# Antibody Fv variants against ComK from Pectinatus

Target, the ComK protein from Pectinatus (possibly a single domain): MEIIRDRDIAAILPRYTCYGDRTVIIDAEGHESAYSLKPATLLAKIGSRNCKDLRLLRIWARKYTYQRLWIPLGFSWELVLIPMRVRDSKINGDTTIGYFNFVYINRLEQEDSQVCIIMENGLKFPILWGLTTVRKHLKDAMLLHSMLTHNLDDMLWSRLHRATGLHLTSKK

Starting Fv, numbered sequentially along each chain: VH: EVQLVESGGGLVKPGGSLKLSCAASGFTFSYSWMSWVRQSPEKRLEWVATISADDGETYYPDSVKGRFTISRDNAKNTLYLQMSSLRSDDTAIYYCTRETILQDALDYWGQGTILTVSS VL: DIVVTQSPKFMSTSAGDRVSITCKARQDVGDFLNWYQQKPGQSPKLLIYRASNRHTGVPDRFTGSGSGTDFTLTISSVQSEDVADYFCQQAKNPRRTFGAGTKLELK

Modelled complex:
């Protein structure tokens, strides 16, 4: 099974379809890829290909965030996934949470009490939370993204120096 | 610039077999669910097969189940429909189509390839 | 299978007229109903998805409405390029079914 690259992921959404409940990944250009797997399973697979455990990611994120539930998942500086309520469930136990990559969020809009996330690709997604709640989750994601950007630079430099002279330009 | 180009249609006797191909370009084929839809000489549209992108699950109506097999080769960006035990009422234009799960629809259709089943 | 019935089967109209095509499902399909346009000599193209949403590039004169069992496609001012067959399609479950089609012609 092929999952699109981390840097190409804009959103991961649960969708009720004629084939049942599916997960759709929207890329940075607005194209879709659809999966039989639930969002949580896809997140775990993304974690595994980054050599990261979701539980540990959440523990790390709690050091820097105010929320204890629906904490952003900071996989890398290219992929900071913000959980948002995107639908009502049809069946008890169905997930209502979609994930938006902070890197690709353009802005929030609100019309008639309906909050929407506007993505850099122009797509618009209604969110079933109030503006204050959505802003709190965005602030948490912004902080995590800042920490990942800072930590990545520091960690890469430190590791390269300890590995005794690996030329920095040969690393990606 | 999504393009879907079907091929492999022709004249076949009842009971015969034929394999259709659909060459895809302009999108990431391996991410897309794909379907075949046929149109009879009376212009009636009928869905005949779907294949998922991620796990290769297939779906068929009872009218073709057991006789038709949809498959894909993601390395070649090609969708296939293997048809066997053909009947005269399988005569149709066969369209390769792309699914959009977000919209619950068939958002792109090829130009079609003609299958005629006749003695 | 969920049967969908279109009416009328045939329609002859003048440019600029408002026309409506109906689609009735025998079972509640929610908003899972799509409309396709097939111009002479061409393959079908998606017009309306999920009852009322225009596909990319579809002119504003095409409007879809309805839910449950009764659906309507309206063309507010018919143009010469709208001469085509129109098909509804329910997508409530994987066993999608299409209406028999409506042929729109200009006088």
């Amino acid at each position: 099974m092929e999952i699109i690259r981390d840097r190409d992921i804009a959103a991961i959404l649960p969708r009720y379809t004629c084939y049942g409940d599916r997960t759709v990944i929207i890329d940075a250009e607005g194209h879709e890829s659809a999966y039989s797997l639930k969002p949580a399973t896809l997140l775990a697979k993304i974690g595994s290909r980054n050599c990261k455990d979701l539980r540990l990611l959440r523990i790390w994120a709690r050091k820097y965030t105010y929320q204890r539930l629906w904490i952003p998942l900071g996989f890398s500086w290219e992929l900071v996934l913000i959980p948002m309520r995107v639908r009502d469930s049809k069946i008890n136990g169905d997930t209502t949470i979609g994930y938006f990559n902070f890197v690709y969020i353009n802005r929030l809009e609100q019309e008639d009490s309906q909050v929407c996330i506007i993505m850099e690709n122009g797509l618009k997604f209604p969110i079933l939370w109030g503006l204050t709640t959505v802003r709190k989750h965005l602030k948490d994601a912004m902080l995590l993204h800042s920490m990942l950007t800072h930590n990545l630079d520091d960690m890469l430099w430190s590791r390269l120096h300890r590995a005794t002279g690996l030329h920095l330009t040969s690393k990606k | 610039e999504v393009q879907l180009v079907e091929s492999g249609g022709g004249l076949v006797k009842p009971g015969g077999s034929l394999k259709l191909s659909c060459a895809a370009s302009g999108f990431t084929f391996s991410y897309s669910w794909m379907s075949w839809v046929r149109q009879s000489p009376e212009k009636r549209l009928e869905w005949v097969a779907t294949i998922s992108a991620d796990d290769g699950e297939t779906y068929y109506p009872d009218s073709v189940k057991g006789r038709f097999t949809i498959s894909r080769d993601n390395a070649k960006n090609t969708l296939y429909l293997q048809m066997s035990s053909l009947r005269s009422d399988d005569t149709a234009i066969y369209y390769c189509t792309r699914e959009t799960i977000l919209q619950d629809a068939l958002d792109y259709w090829g130009q079609g390839t003609i299958l005629t089943v006749s003695s | 299978d969920i049967v969908v019935t279109q009416s009328p089967k045939f329609m002859s109209t003048s440019a600029g007229d408002r026309v409506s095509i109906t689609c009735k499902a025998r079972q509640d399909v929610g908003d899972f109903l799509n409309w396709y346009q097939q111009k002479p000599g061409q393959s079908p193209k998606l017009l309306i998805y999920r009852a009322s949403n225009r596909h990319t590039g579809v002119p504003d004169r095409f409007t879809g409405s309805g839910s449950g069992t009764d659906f309507t496609l309206t063309i507010s001012s018919v143009q010469s390029e709208d001469v085509a067959d129109y098909f509804c399609q329910q997508a409530k479950n994987p066993r999608r079914t299409f209406g028999a089609g409506t042929k729109l012609e200009l006088k």

All structures and binding effects described here are computed predictions, not experimental measurements.

## 1. Heavy-chain Y31K and light-chain F32M

With heavy-chain Y31K and light-chain F32M, the variant scores about level with its parent, the starting design, which is retained. In CDR-H1, Y31 packs against target E2, I4 and S33, whereas the lysine only grazes I4, E32 and S33. Light-chain position 32 stays peripheral, brushing target C18 instead of Y16. A new salt bridge between heavy-chain D54 and target R22 may offset the lost packing.

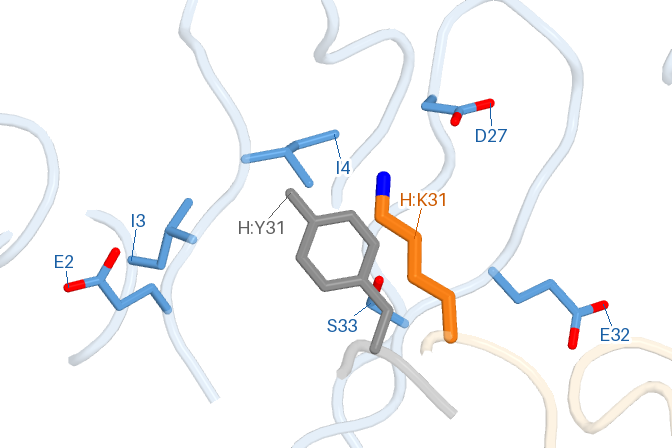
Heavy-chain Y31K near target E2, I4, E32 and S33, with the old side chain in gray, the new one in orange and target residues in blue. Only one of the repeated predictions is pictured each time, with dashes for its possible hydrogen bonds; the discussion ignores those that don't recur across predictions.

## 2. Heavy-chain Y31W and T100V, light-chain F32W

Combining heavy-chain Y31W and T100V with light-chain F32W sends computed binding down. The variant has no reliable placement on the target, so any explanation rests on the parent's contacts. Valine cannot make the hydrogen bond that T100, in CDR-H3, forms with target E32, and the tryptophans add bulk. Either effect could be responsible.

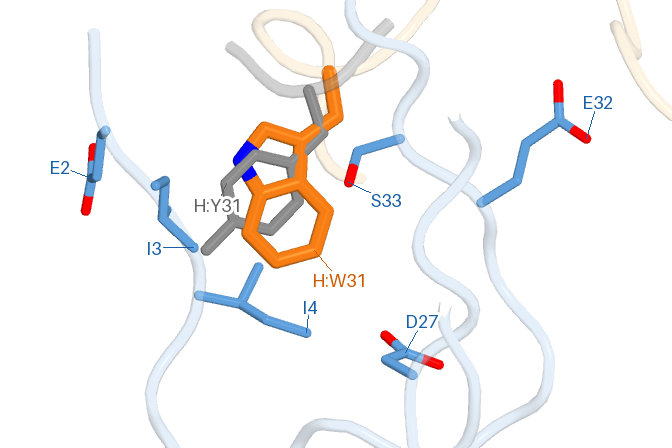
Heavy-chain Y31W beside target E2, I4, E32 and S33.

## 3. Heavy-chain D55T and L102K, light-chain N93V

The variant carrying heavy-chain D55T and L102K with light-chain N93V scores far below the parent, and its binding mode is uncertain. In the parent, L102 packs against target R15, V24, I26 and E32, while its backbone hydrogen-bonds to R15 and E32. Lysine would bring a positive charge close to both an arginine and nonpolar side chains, a plausible source of the loss. However, D55T also alters a hydrogen-bond partner of target S36, and N93V changes a marginal contact with target C18.

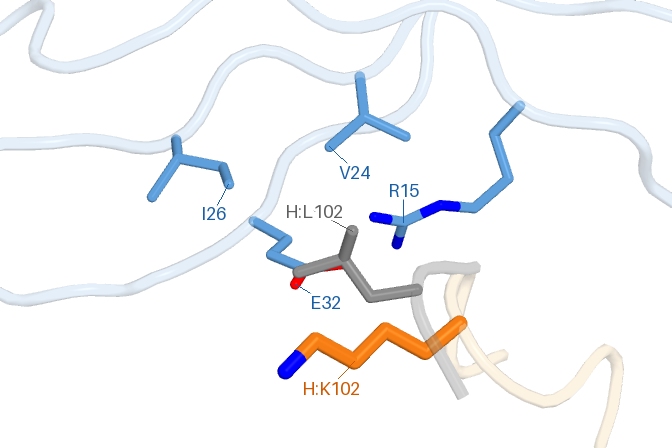
Heavy-chain L102K among target R15, V24, I26 and E32.

## 4. Heavy-chain I101K

Heavy-chain I101K alone drives computed binding sharply down, leaving no dependable model of the complex. The CDR-H3 isoleucine lies against target T17, Y19, V24 and A34, and its backbone hydrogen-bonds to E32. This largely nonpolar surface probably cannot compensate for stripping water from a charged lysine.

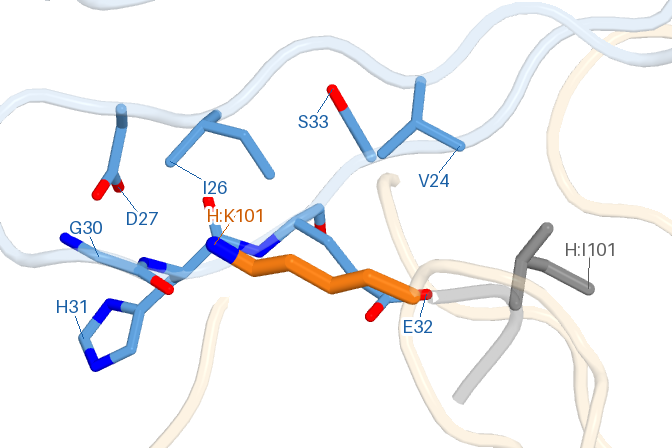
Heavy-chain I101K, overlaid on the parent's pose, near target V24, I26, E32 and S33.

## 5. Heavy-chain Y31V, D55Y and L102I

Heavy-chain Y31V, D55Y and L102I together leave computed binding essentially unchanged, and the parent is kept. I102 reproduces the leucine's packing and backbone hydrogen bonds, as suits a similar aliphatic residue, although neighboring I101 loses contact with target V24. V31 still meets target E2 and S33 but no longer I4. In CDR-H2, Y55 gives up the hydrogen bond to target S36 and packs against L37 instead.

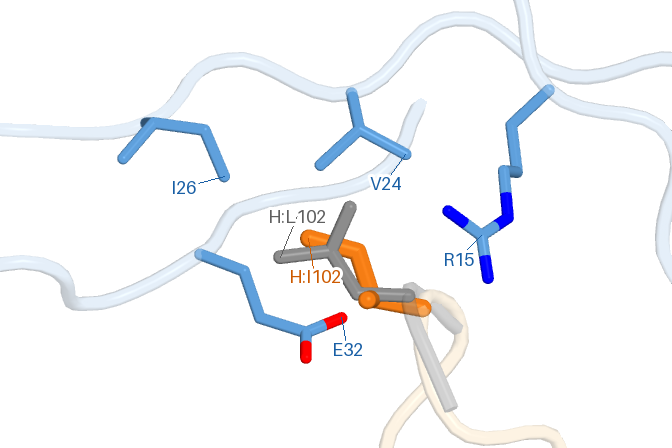
Heavy-chain L102I with target R15, V24, I26 and E32.

## 6. Heavy-chain W33F, I101F and L102N

With heavy-chain W33F, I101F and L102N, the variant scores far below the parent and cannot be positioned with confidence. In CDR-H1, W33 packs against target Y19, R22 and A34 and donates a hydrogen bond to the A34 backbone, which phenylalanine cannot do. F101 may fit poorly in the space occupied by isoleucine, and N102 places a polar amide by target V24 and I26. These possible costs cannot be separated.

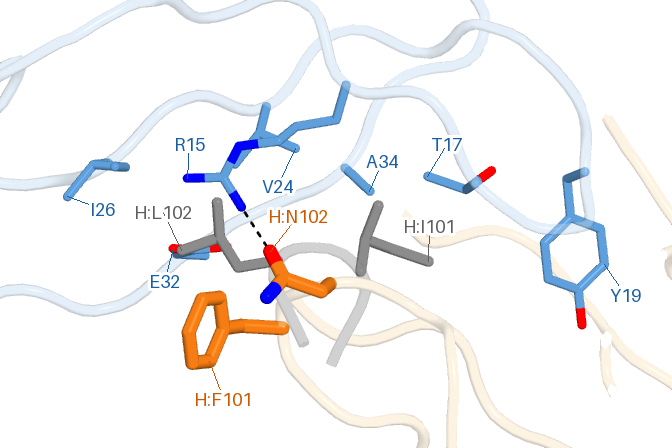
Heavy-chain I101F and L102N with target R15, T17, Y19, V24, I26, E32 and A34.

## 7. Heavy-chain Q103D, light-chain N93L and R96I

Computed binding goes down steeply when heavy-chain Q103D is combined with light-chain N93L and R96I, and no convincing complex emerges. In the parent, Q103 has no persistent target contact and N93 only skims target C18. R96, in CDR-L3, hydrogen-bonds to target Y19, so losing that bond to isoleucine is the most direct explanation. Indirect effects of the other substitutions remain possible.

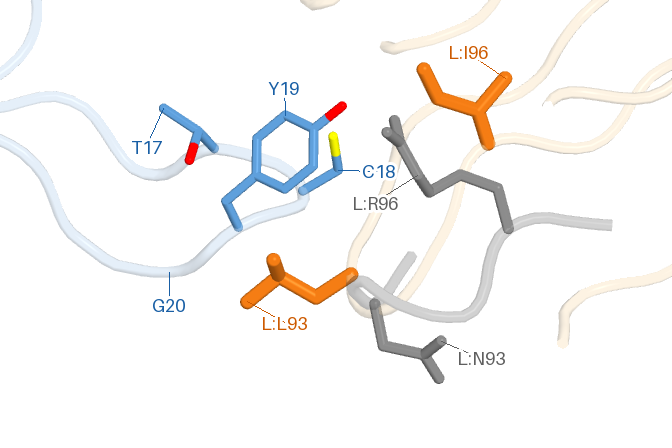
Light-chain N93L and R96I near target T17, C18, Y19 and G20.

## 8. Heavy-chain Y31N and L102V

The heavy-chain Y31N and L102V pair scores far below the parent, without a trustworthy bound orientation. Both side chains become smaller. Since variant 5 tolerates V31 alongside I102, valine may be too short at position 102 to cover target V24 and I26. Asparagine could also suit position 31 poorly.

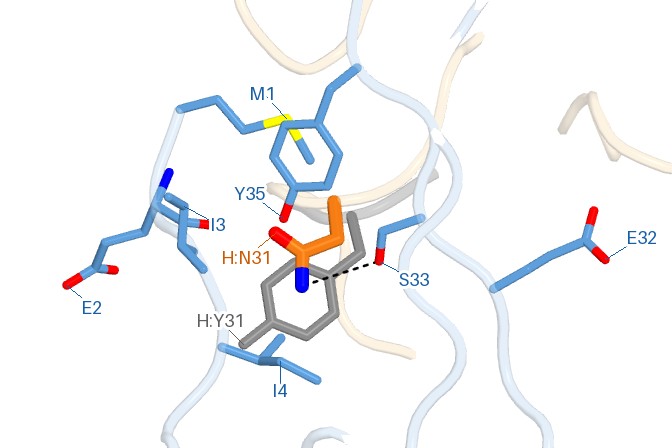
Heavy-chain Y31N near target M1, E2, I4, S33 and Y35.

## 9. Heavy-chain W33Y

Heavy-chain W33Y sends computed binding up, and this variant becomes the parent. Tyrosine preserves the packing against target Y19 and A34, but hydrogen-bonds to R22 in place of the tryptophan's bond to the A34 backbone. Heavy-chain Y31 and A53 also gain packing against target M1. The smaller ring with its polar tip may let CDR-H1 and CDR-H2 settle more closely onto the target.

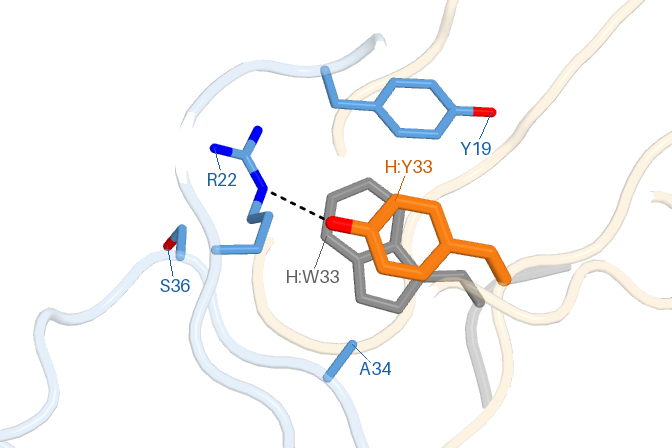
Heavy-chain W33Y with target Y19, R22, A34 and S36.

## 10. Heavy-chain Y31R

Heavy-chain Y31R scores about the same as the parent and is not carried forward. The tyrosine's packing against target M1, I4 and S33 gives way to arginine packing against S33 and Y35, with both side-chain and backbone hydrogen bonds to the A34 backbone. Heavy-chain I101 gains contact with target R22, while A53 and D54 lose M1. The gains and losses appear to cancel.

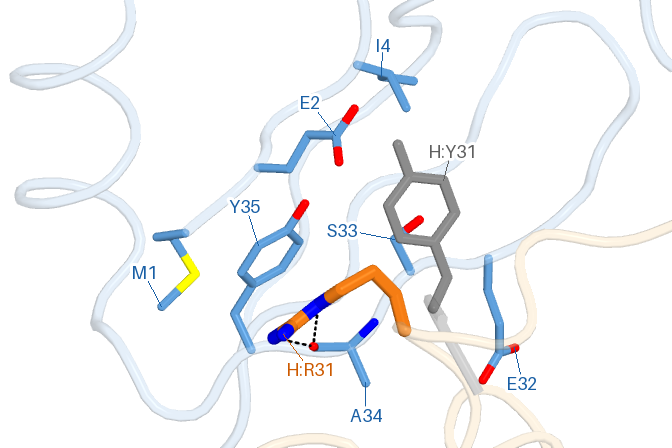
Heavy-chain Y31R near target M1, I4, S33, A34 and Y35.

## 11. Heavy-chain Y31L and D54I

Heavy-chain Y31L with D54I takes computed binding a long way down. I54 keeps the aspartate's packing against target M1 and Y35 but loses its hydrogen bonds to the S36 side chain and backbone. L31 contacts target E2 and S33 rather than M1, I4 and S33, and heavy-chain A53 also loses M1. New links from heavy-chain S30 to target E2 and heavy-chain E57 to target R22 do not compensate. Because position 31 tolerates several residues, the lost S36 bonds are the likelier cause.

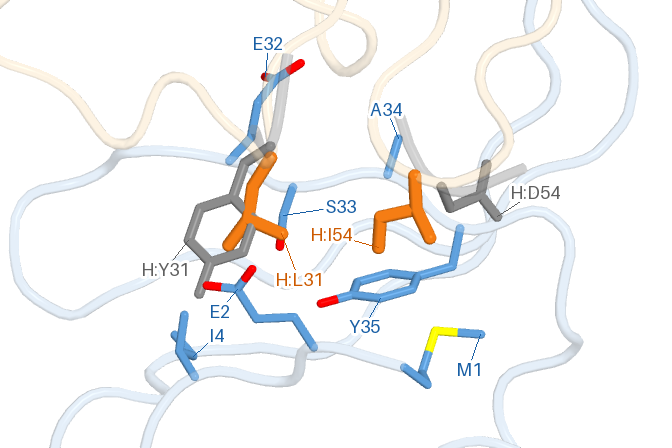
Heavy-chain Y31L and D54I near target M1, E2, I4, S33 and Y35.

## 12. Heavy-chain A53S and T100S, light-chain N93M

The variant with heavy-chain A53S and T100S and light-chain N93M scores above the parent and replaces it. A53 only packs against target M1, whereas serine adds a hydroxyl that hydrogen-bonds to the target A34 backbone. S100 retains the bond to target E32, and M93, like the asparagine, makes only glancing contact with C18.

Elsewhere in the heavy chain, Y31 gains a backbone-to-backbone hydrogen bond with target A34, D55 packs against S36, and D104 forms a salt bridge with R15. This richer polar network may explain the gain, but no single substitution can be credited.

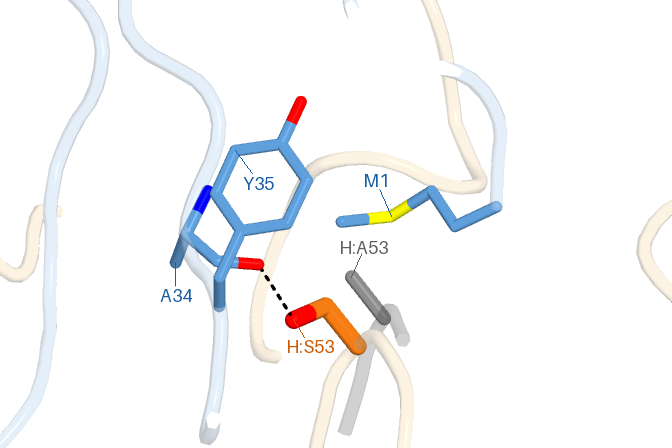
Heavy-chain A53S beside target M1, A34 and Y35.

## 13. Light-chain R95P and R96Q

With light-chain R95P and R96Q, computed binding goes up, and both substitutions enter the parent. Q96 keeps the arginine's hydrogen bond to target Y19 and adds packing against C18, suggesting that polarity matters here more than charge. Position 95 has no lasting target contact before or after, although proline may stiffen CDR-L3. Hydrogen bonds from heavy-chain T50 to target Y19 and heavy-chain Y59 to target R22, both present in the starting design, return. The individual contributions of the substitutions are unresolved.

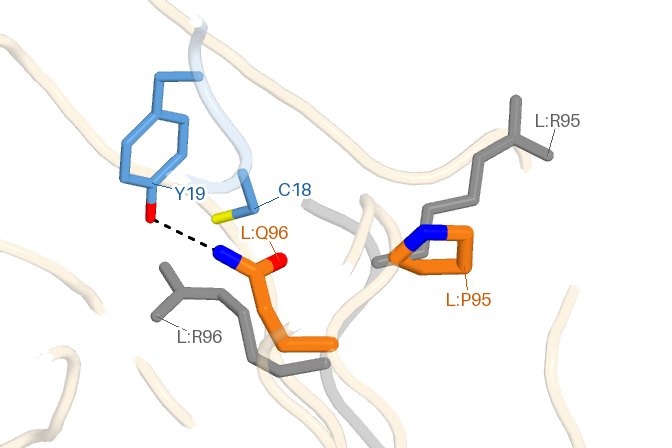
Light-chain R95P and R96Q near target C18 and Y19.

## 14. Heavy-chain S53N, Y59I and I101D

Heavy-chain S53N, Y59I and I101D yield a variant that scores far below the parent, with no well-defined complex. As in variant 4, a charge replaces the isoleucine that packs against target T17, Y19, V24 and A34, and this aspartate may also repel target E32. Y59I removes the ring that contacts target Y19 and the hydroxyl that bonds to R22. N53 may be too large to preserve the serine's bond to target A34. Any of these could contribute.

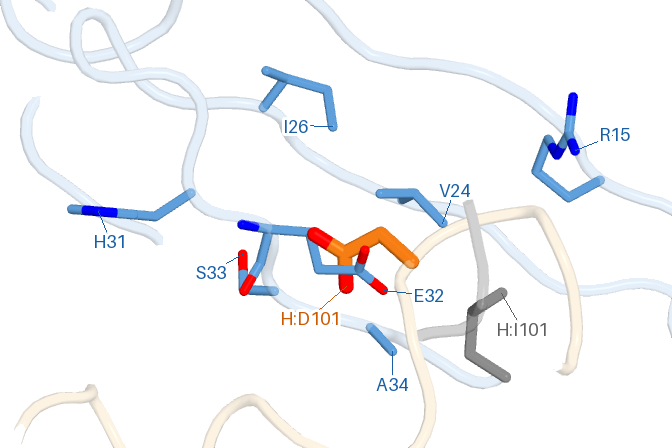
Heavy-chain I101D, overlaid on the parent's pose, near target R15, V24, I26, E32 and A34.

## Final design

Variant 13 is the best overall, scoring far above the starting design with a confidently predicted interface. It carries heavy-chain W33Y, A53S and T100S and light-chain N93M, R95P and R96Q.

Final sequence: VH: EVQLVESGGGLVKPGGSLKLSCAASGFTFSYSYMSWVRQSPEKRLEWVATISSDDGETYYPDSVKGRFTISRDNAKNTLYLQMSSLRSDDTAIYYCTRESILQDALDYWGQGTILTVSS VL: DIVVTQSPKFMSTSAGDRVSITCKARQDVGDFLNWYQQKPGQSPKLLIYRASNRHTGVPDRFTGSGSGTDFTLTISSVQSEDVADYFCQQAKMPPQTFGAGTKLELK

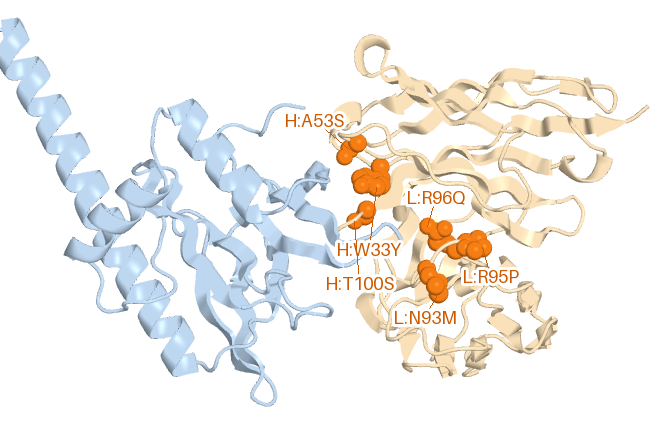
The final complex, with the target in pale blue, the binder in pale orange and side chains that differ from the start as orange spheres.

## What the predictions favor

The predictions favor an aliphatic CDR-H3 tip, with isoleucine at heavy-chain 101 and leucine or isoleucine at 102, covering the target surface around V24 and I26 while the loop backbone bonds to R15 and E32. Target Y19 is a second focus, engaged by heavy-chain Y33, T50, Y59 and E99 and light-chain Q96. Tyrosine is preferred to tryptophan at heavy-chain 33, where it also bonds to target R22.

Polar partners complete the modelled interface: heavy-chain S53 for the target A34 backbone, D54 for S36, a small hydroxyl residue at 100 for E32, and D104 for R15. Heavy-chain 31 is more permissive, with lysine, valine and arginine all appearing in variants level with their parents.

The clearest thing to avoid is a charge at heavy-chain 101, where lysine alone is enough for a large predicted loss. Combined substitutions also argue, less directly, against polar, charged or shorter side chains at heavy-chain 102, and against nonpolar replacements that remove the hydrogen bonds of heavy-chain 33, 54, 59 and 100 or light-chain 96.